A binder for YhcF, a bacterial DNA-binding transcriptional regulator of the GntR family, faced a problem of polar recognition. The site, spread over helices, strands and loops, mixed arginines and glutamates with amide side chains and offered few hydrophobic groups. Any partner had to cover these residues while compensating them for the water it displaced. The structures and binding effects described here, however reasonable they appear, were all computed and never measured.

The target sequence was: MKIEFDEKRPIYLQIMKAIKQEIATANLKKGDKLPSVREMAEILKVNPNTVQRAYQELEREQITYTQRGMGTFITNDVQKLKSLKKEMAIELVTFFVNEIKNLGFKTEEIIEIVKESLEREVK

The starting design, a 90-residue minibinder, was: GKVVDDDDLDFIYKVAEKLLINDEVDADDLREFARIARSVKRTGRLSEADAATLDRLAEKYKGSKGPFEEEFFKANPAKAEAFEAYQALQ

In silico complex, binder last:
């Protein structure tokens, strides 16, 4: 996992988003163990307390759980993971729609742009 | 006591945050955490009694919410000792 951090936004939120993206793309699956705080801090080249904050927030959201002596794991709650993926997709679509509308495109035009783009990717 | 590995440290970090961000944290719990953290730093080991204490603190403060702000913790006399002990472990 590699993140190009935006220094104007909290680093721990960006770490959380990156982990959620790994879950959404199935690079991290239910029950998978996350690297330790120290290991992740080394991978990302960030302060360990920043990683620890991200891990605590993920657990507060019930995306992960921590077992003493064993580490931090992706939840086994499949419905939680499906909900997360859908929420992230909705956020992306909402951002896209708003940006395209600012360019002056109408709803039907936006639909056609998305449709054409998807058809091009299949090819 | 057990030799502390990175996964044990991650649990200790979790407890530290729960205590530090809680505005109603018991001062005795902060001191007890600090003692445990310093003992782990000095010895590399976590006794069964101290592990049980960390489990109790994790449960007692599981609902803690708040910003993690180092300057605030340093400036708060009740939290400064626990914060310094936590930092020394990292």
């Amino acid at each position: 996992m590699k993140i190009e951090f935006d220094e104007k936004r909290p680093i721990y939120l960006q770490i959380m988003k990156a982990i959620k993206q790994e879950i959404a793309t199935a690079n991290l699956k239910k029950g998978d163990k996350l690297p330790s705080v120290r290991e992740m801090a080394e991978i990302l080249k960030v302060n360990p307390n920043t990683v620890q904050r991200a891990y605590q927030e993920l657990e507060r959201e019930q995306i992960t759980y921590t077992q003493r002596g064993m580490g931090t794991f992706i939840t086994n709650d499949v419905q939680k993971l499906k909900s997360l993926k859908k929420e992230m997709a909705i956020e992306l679509v909402t951002f896209f729609v708003n940006e395209i509308k600012n360019l002056g495109f109408k709803t039907e035009e936006i639909i056609e742009i998305v449709k054409e783009s998807l058809e091009r990717e299949v090819k | 006591g057990k030799v502390v590995d990175d996964d044990d440290l991650d649990f200790i970090y979790k407890v530290a945050e729960k205590l530090l961000i809680n505005d109603e944290v018991d001062a005795d719990d902060l001191r007890e955490f600090a003692r445990i953290a310093r003992s782990v730093k000095r010895t590399g080991r976590l006794s069964e009694a101290d592990a049980a204490t960390l489990d109790r603190l994790a449960e007692k403060y599981k609902g803690s919410k708040g910003p993690f702000e180092e300057e605030f913790f340093k400036a708060n006399p009740a939290k400064a000792e626990a914060f310094e002990a936590y930092q020394a472990l990292q």

The binder met the target mainly through its first helix, with support from helix 3, the loop around Phe68 and the C-terminus. Each new design was compared with the working design, the best obtained up to that point. Changed residues always belong to the binder.

Changing Lys18 to Ser in helix 1 reduced predicted binding. The lysine had only grazed the target's Gln56, yet the serine variant could not be placed reliably on the target. So light a contact did not explain the loss, and the starting sequence remained the working design.

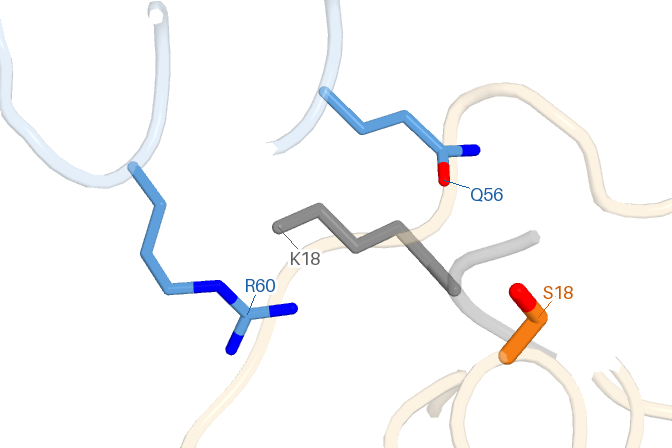
Lys18 to Ser near the target's Gln56 and Arg60, with the old side chain in gray, the new one in orange and target residues in blue. Each close-up shows one of several predicted models, with close polar atoms joined by dashes; a bond that most other predictions lack is treated as absent in the text.

Leu9 to Trp together with Asp10 to Tyr, both in helix 1, was disfavored by the calculation. Leu9 had brushed the target's Arg38, while Asp10 lay against Ser36 and Val37 and hydrogen-bonded to the Val37 backbone. No dependable binding mode emerged. Two large rings may have crowded this region, though neither could be blamed individually.

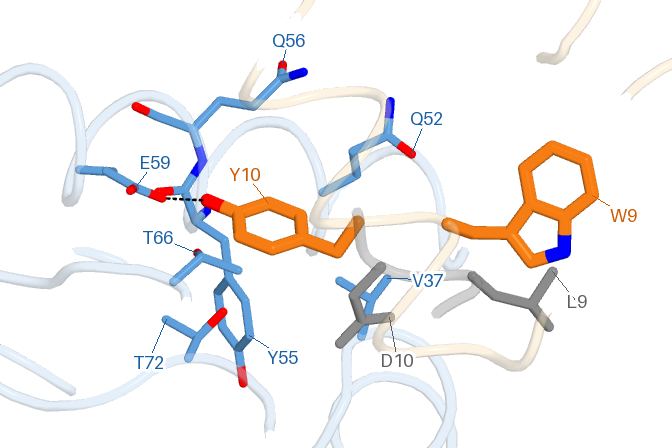
Leu9 to Trp and Asp10 to Tyr, with target residues including Val37, Gln52 and Thr72.

With the C-terminal Gln90 changed to Lys, predicted affinity decreased. The glutamine had rested on the target's Asn49, and the variant's placement was uncertain. A positive charge may have been unwelcome on a face that already carried several arginines.

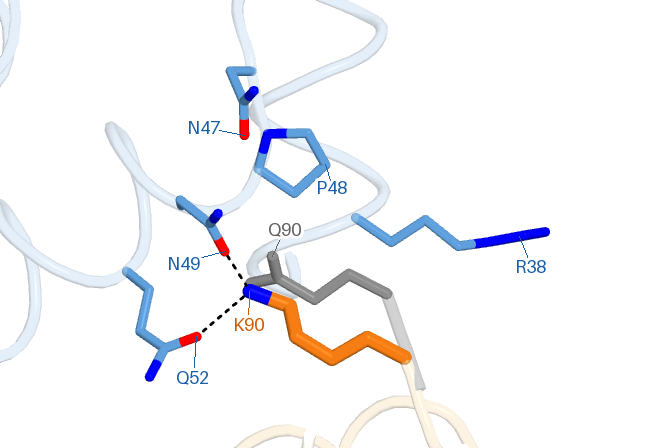
Gln90 to Lys, with the target's Arg38, Pro48, Asn49 and Gln52.

Glu17 to Gly, in helix 1, strengthened the modelled interaction. The glutamate had lain against the target's Gln52 and Gln56 and formed a salt bridge with Arg53, whereas glycine kept only a faint contact with Gln56. Since glycine usually destabilizes a helix and a salt bridge was lost, the side chain had probably cost more in crowding or desolvation than it returned. This became the working design.

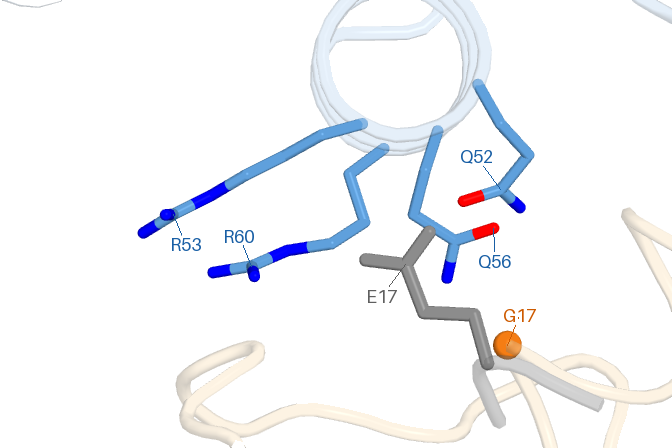
Glu17 to Gly, with the target's Gln52, Arg53, Gln56 and Arg60.

Changing the loop residue Glu69 to Leu greatly reduced predicted binding and left no credible arrangement of the complex. Glu69 had made only marginal contact with the target's Arg53, but opposite charges attract at a distance, and leucine presumably forfeited that attraction.

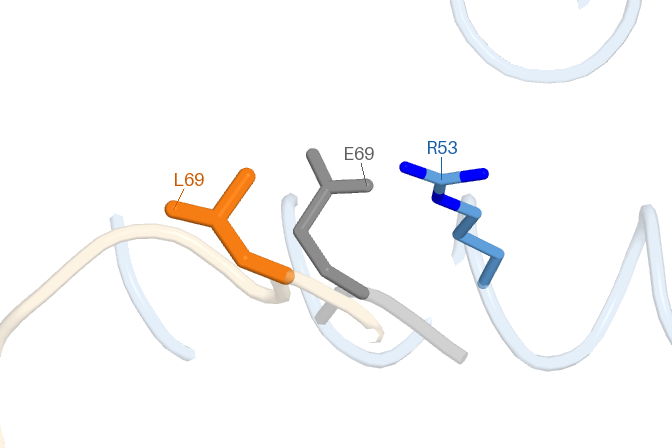
Glu69 to Leu beside the target's Arg53.

Tyr13 to Leu in helix 1, combined with Ala51 to Asp in helix 3, was strongly disfavored by the calculation. Tyr13 had covered the target's Val37 and Gln52, with a backbone hydrogen bond to the latter, and Ala51 had just reached Arg68. The variant could not be docked with confidence. Losing the ring over one of the site's few hydrophobic residues was a plausible cause, but the changes were not separated.

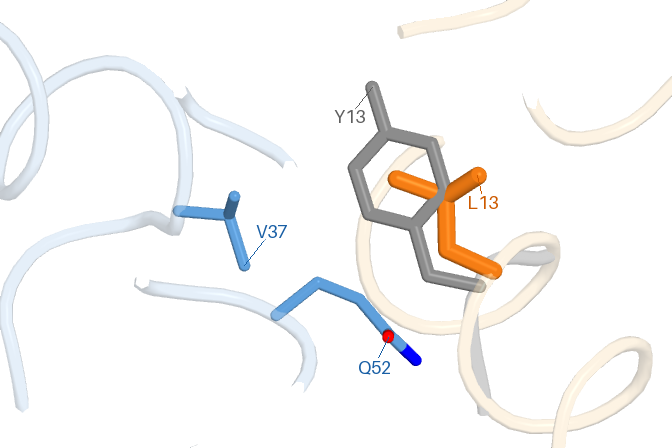
Tyr13 to Leu, with the variant laid onto the earlier design's pose, beside the target's Val37 and Gln52.

Asp8 to Asn, in helix 1, was expected to reduce affinity. Both side chains merely skimmed the target's Arg68 and Gly69, and elsewhere a backbone hydrogen bond between the binder's Phe68 and the target's Arg53 disappeared. Because aspartate and asparagine are nearly the same shape, the negative charge near Arg68 probably mattered.

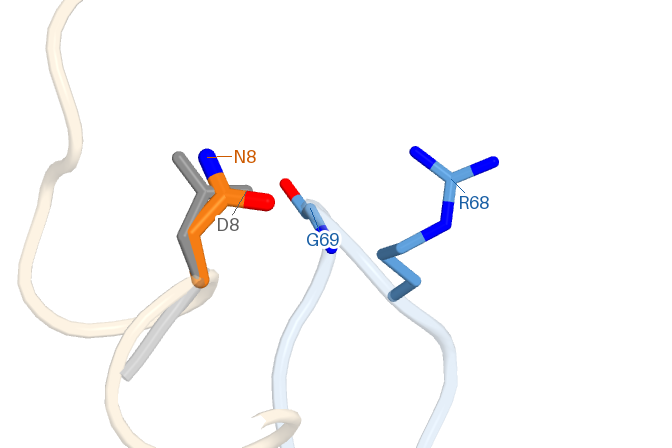
Asp8 to Asn beside the target's Arg68 and Gly69.

When Asp55 to Tyr in helix 3 was paired with Phe68 to Lys in the loop, predicted affinity fell sharply. Asp55 had formed a salt bridge with the target's Arg68, and Phe68 had leaned on Arg53 and shared a backbone hydrogen bond with it. The variant found no settled position. Removing an acid from one arginine and bringing a cation toward another could each have contributed.

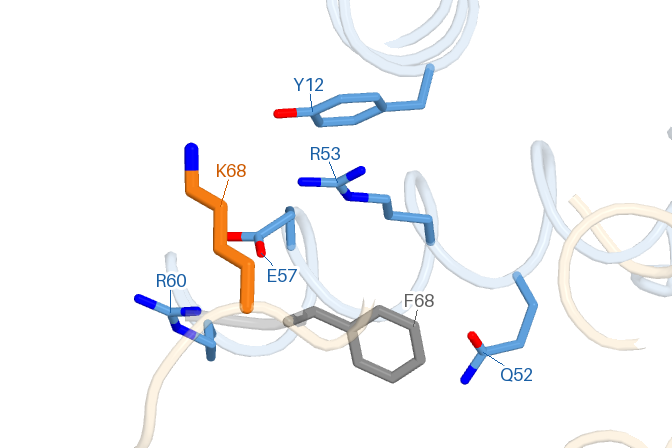
Phe68 to Lys, with the variant laid onto the earlier design's pose, near the target's Arg53, Glu57 and Arg60.

Gln90 to Leu greatly improved predicted binding. Leucine sat against the target's Pro48 and Asn49, just as glutamine had in the working design. The gain came despite the loss of the binder's Asp6 salt bridge to Arg38 and its Phe68 backbone bond to Arg53. A nonpolar side chain probably covered this patch at a lower desolvation cost than an amide, a reading consistent with the earlier result for lysine. Leu90 joined Gly17 in the working design.

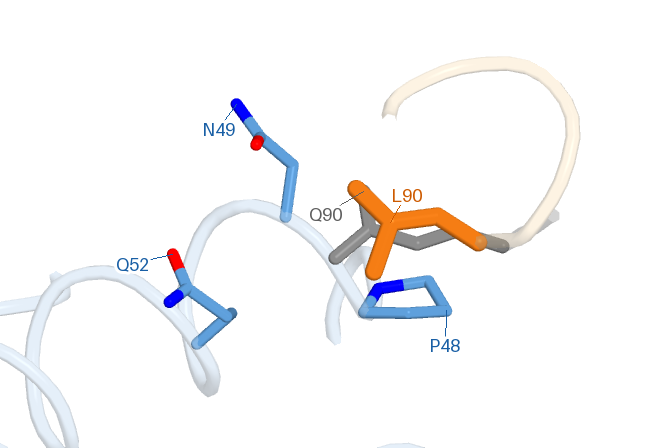
Gln90 to Leu, with the target's Pro48, Asn49 and Gln52.

Lys14 to Leu, in helix 1, left predicted binding essentially unchanged. Leucine preserved contact with the target's Glu59 and Thr66 but gave up the salt bridge to the former and a hydrogen bond to the backbone of the latter. Elsewhere, the binder's Tyr13, Phe68 and Glu70 gained hydrogen bonds to Arg38, Arg53 and Asn49, respectively, while Tyr86 lost one to Gln52. These shifts may have cancelled out, and the change was not retained.

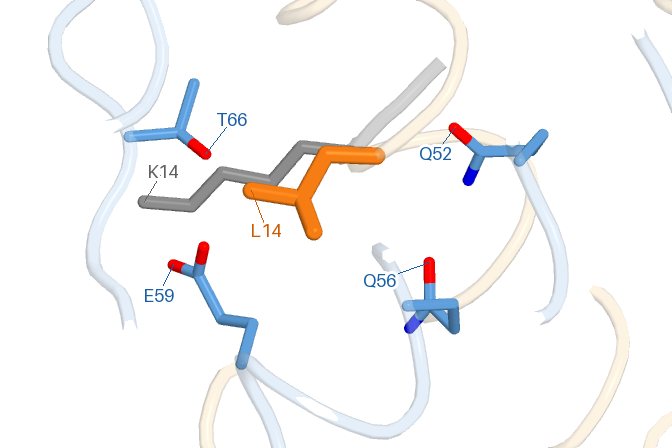
Lys14 to Leu, with the target's Gln56, Glu59 and Thr66.

Predicted affinity increased with Phe11 to Tyr and Lys14 to Ser, both in helix 1. Tyrosine lay on the target's Thr66 and Arg68 as phenylalanine had. Serine stayed against Thr66 and hydrogen-bonded to Glu59, whose salt bridge passed to the binder's Lys18. The binder's Ile21 also reached Arg60, and Phe68 regained its backbone bond to Arg53. The shorter residue at position 14 may have let the helix settle closer, although neither change was tested alone. Both entered the working design.

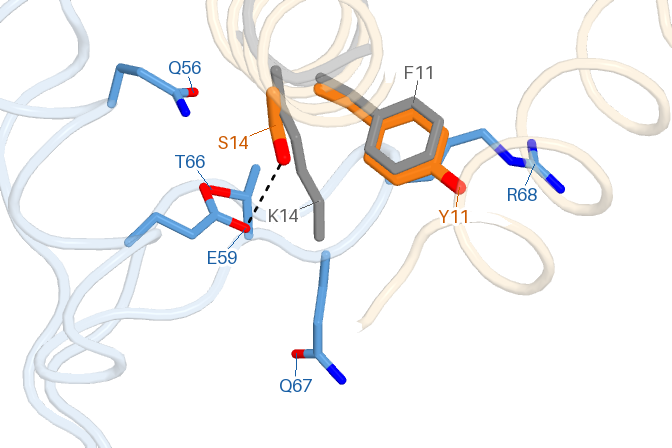
Phe11 to Tyr and Lys14 to Ser, with the target's Glu59, Thr66 and Arg68.

Gly17 to His, accompanied by Tyr86 to Thr in helix 5, weakened the modelled interaction. Histidine reached the target's Gln56 and Arg60, but threonine did not maintain the tyrosine's contact with Gln52. Although the binder's Asp6 recovered its salt bridge, Leu9, Asp55 and Phe68 lost packing against Arg38, Arg68 and Gln56, respectively. Added bulk at position 17, the missing ring at position 86, or both could have been responsible.

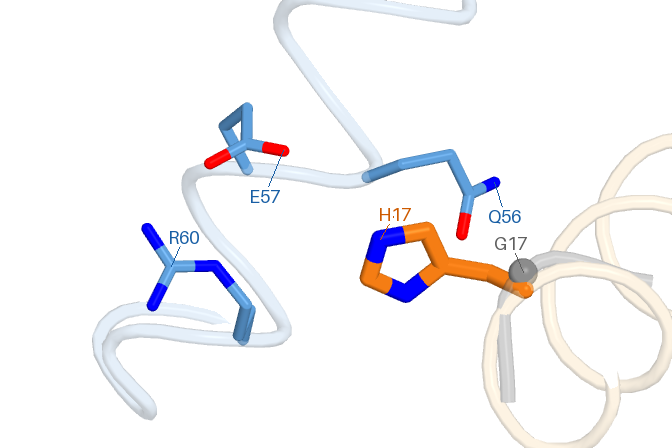
Gly17 to His, with the target's Gln56, Glu57 and Arg60.

The helix 1 pair Asp10 to Glu and Ser14 to Phe was expected to reduce affinity substantially. Glutamate kept the aspartate's contacts and added a hydrogen bond to the target's Thr72, while phenylalanine pressed against Glu59 without serine's hydrogen bond. The binder's Asp6 regained its salt bridge to Arg38 but lost its packing there and its hold on Ser36. Together, the larger side chains may have displaced the start of the helix.

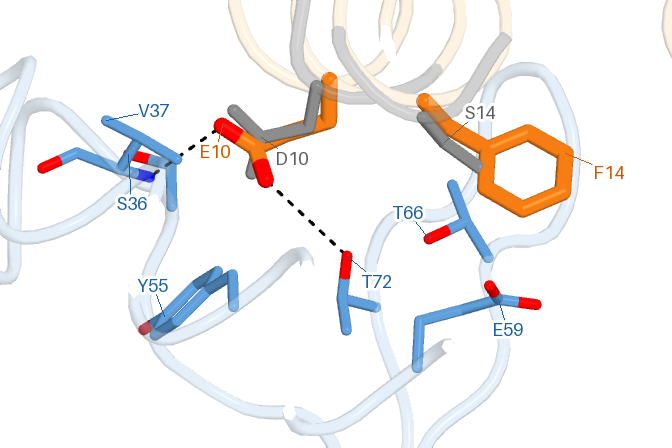
Asp10 to Glu and Ser14 to Phe, with the target's Ser36, Val37, Glu59, Thr66 and Thr72.

Ala51 to Gly made no appreciable difference to predicted affinity. Removing the methyl group loosened contact with the target's Arg68, suggesting that this packing contributed little. The working design kept alanine.

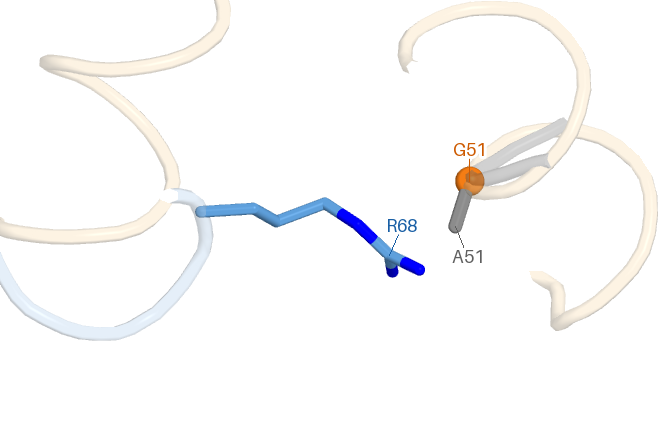
Ala51 to Gly beside the target's Arg68.

With Asp7 to Arg in helix 1 and Asp55 to Gln, the modelled interaction became much weaker. Arginine still touched the target's Gly69 and Met70 but lost Gly71 and the salt bridge to Lys33, while glutamine no longer held Arg68. The binder's Leu9, Tyr11 and Ala51 also lost packing. Removing two acids from their basic partners was the likely cause, though their separate shares were unknown.

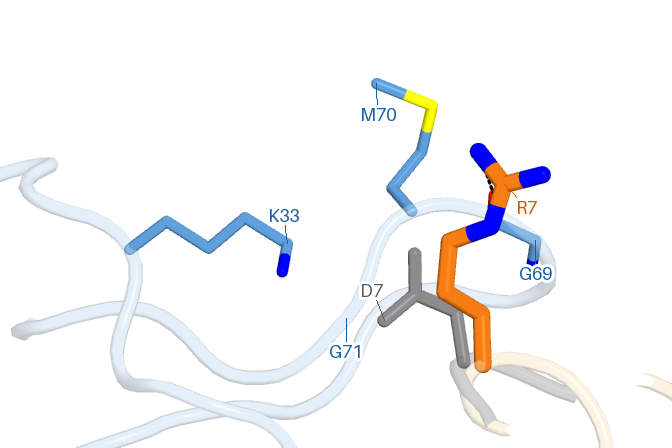
Asp7 to Arg, with the target's Lys33, Gly69, Met70 and Gly71.

Gly17 to Phe markedly decreased predicted affinity. The ring lay on the target's Gln56, and the binder's Asp8 gained a hydrogen bond to the Gly69 backbone. However, the binder's Ile21 left Arg60, and Phe68 lost both its Gln56 contact and its backbone bond to Arg53. The new ring appeared to take up space that its neighbours needed.

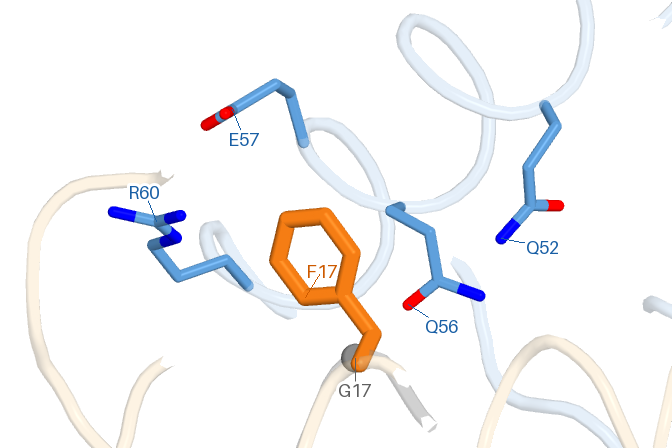
Gly17 to Phe, with the target's Gln52, Gln56, Glu57 and Arg60.

Gly17 to Asp was also heavily disfavored by the calculation. Aspartate contacted the target's Gln56 and hydrogen-bonded to Gln52, but Arg53 lost its backbone bond with the binder's Phe68 and its salt bridge with Glu69. Acidic and aromatic residues alike had ranked below glycine here, suggesting that empty space was worth more than a local contact.

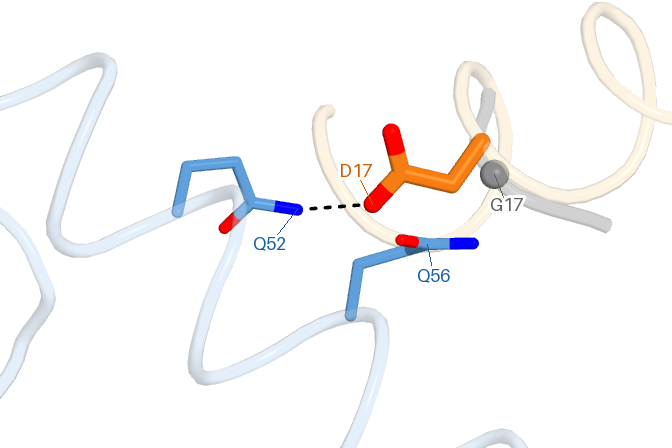
Gly17 to Asp, with the target's Gln52 and Gln56.

The best design overall carried Phe11 to Tyr, Lys14 to Ser, Glu17 to Gly and Gln90 to Leu. Its interface was modelled with confidence, and its predicted binding was greatly improved over the start.

Its sequence was: GKVVDDDDLDYIYSVAGKLLINDEVDADDLREFARIARSVKRTGRLSEADAATLDRLAEKYKGSKGPFEEEFFKANPAKAEAFEAYQALL

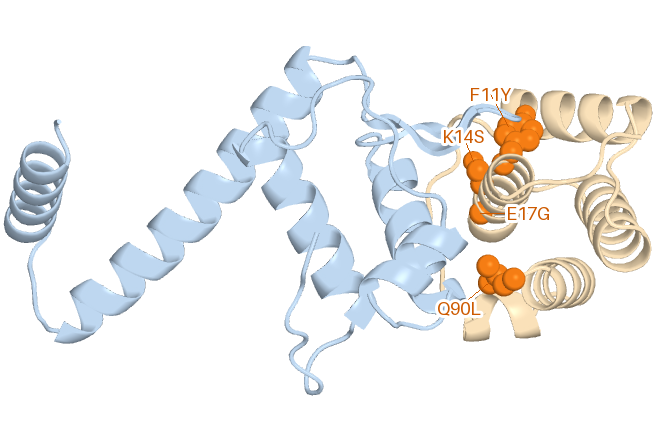
The final complex, with the target in pale blue, the binder in pale orange and side chains differing from the start as orange spheres.

The predictions favored a first helix with small residues at its centre: glycine at position 17, opposite the target's Gln56, and serine at 14, bonded to Glu59, with Lys18 supplying the counter-charge. The binder's Asp6 and Asp10 held the target's Ser36 and Val37, while Asp7, Asp55 and Glu69 paired with Lys33, Arg68 and Arg53, and Asp8 was best left charged. Aromatic residues at binder positions 11, 13, 68 and 86 covered Arg68, Val37, Arg53 and Gln52, although their roles were inferred from combined changes. Leucine at position 90, beside the target's Asn49 and Gln52, gave the largest predicted gain. The calculations argued against filling position 17, enlarging position 10 along with its helix neighbours, placing lysine at position 90, or removing acids that faced the target's basic residues.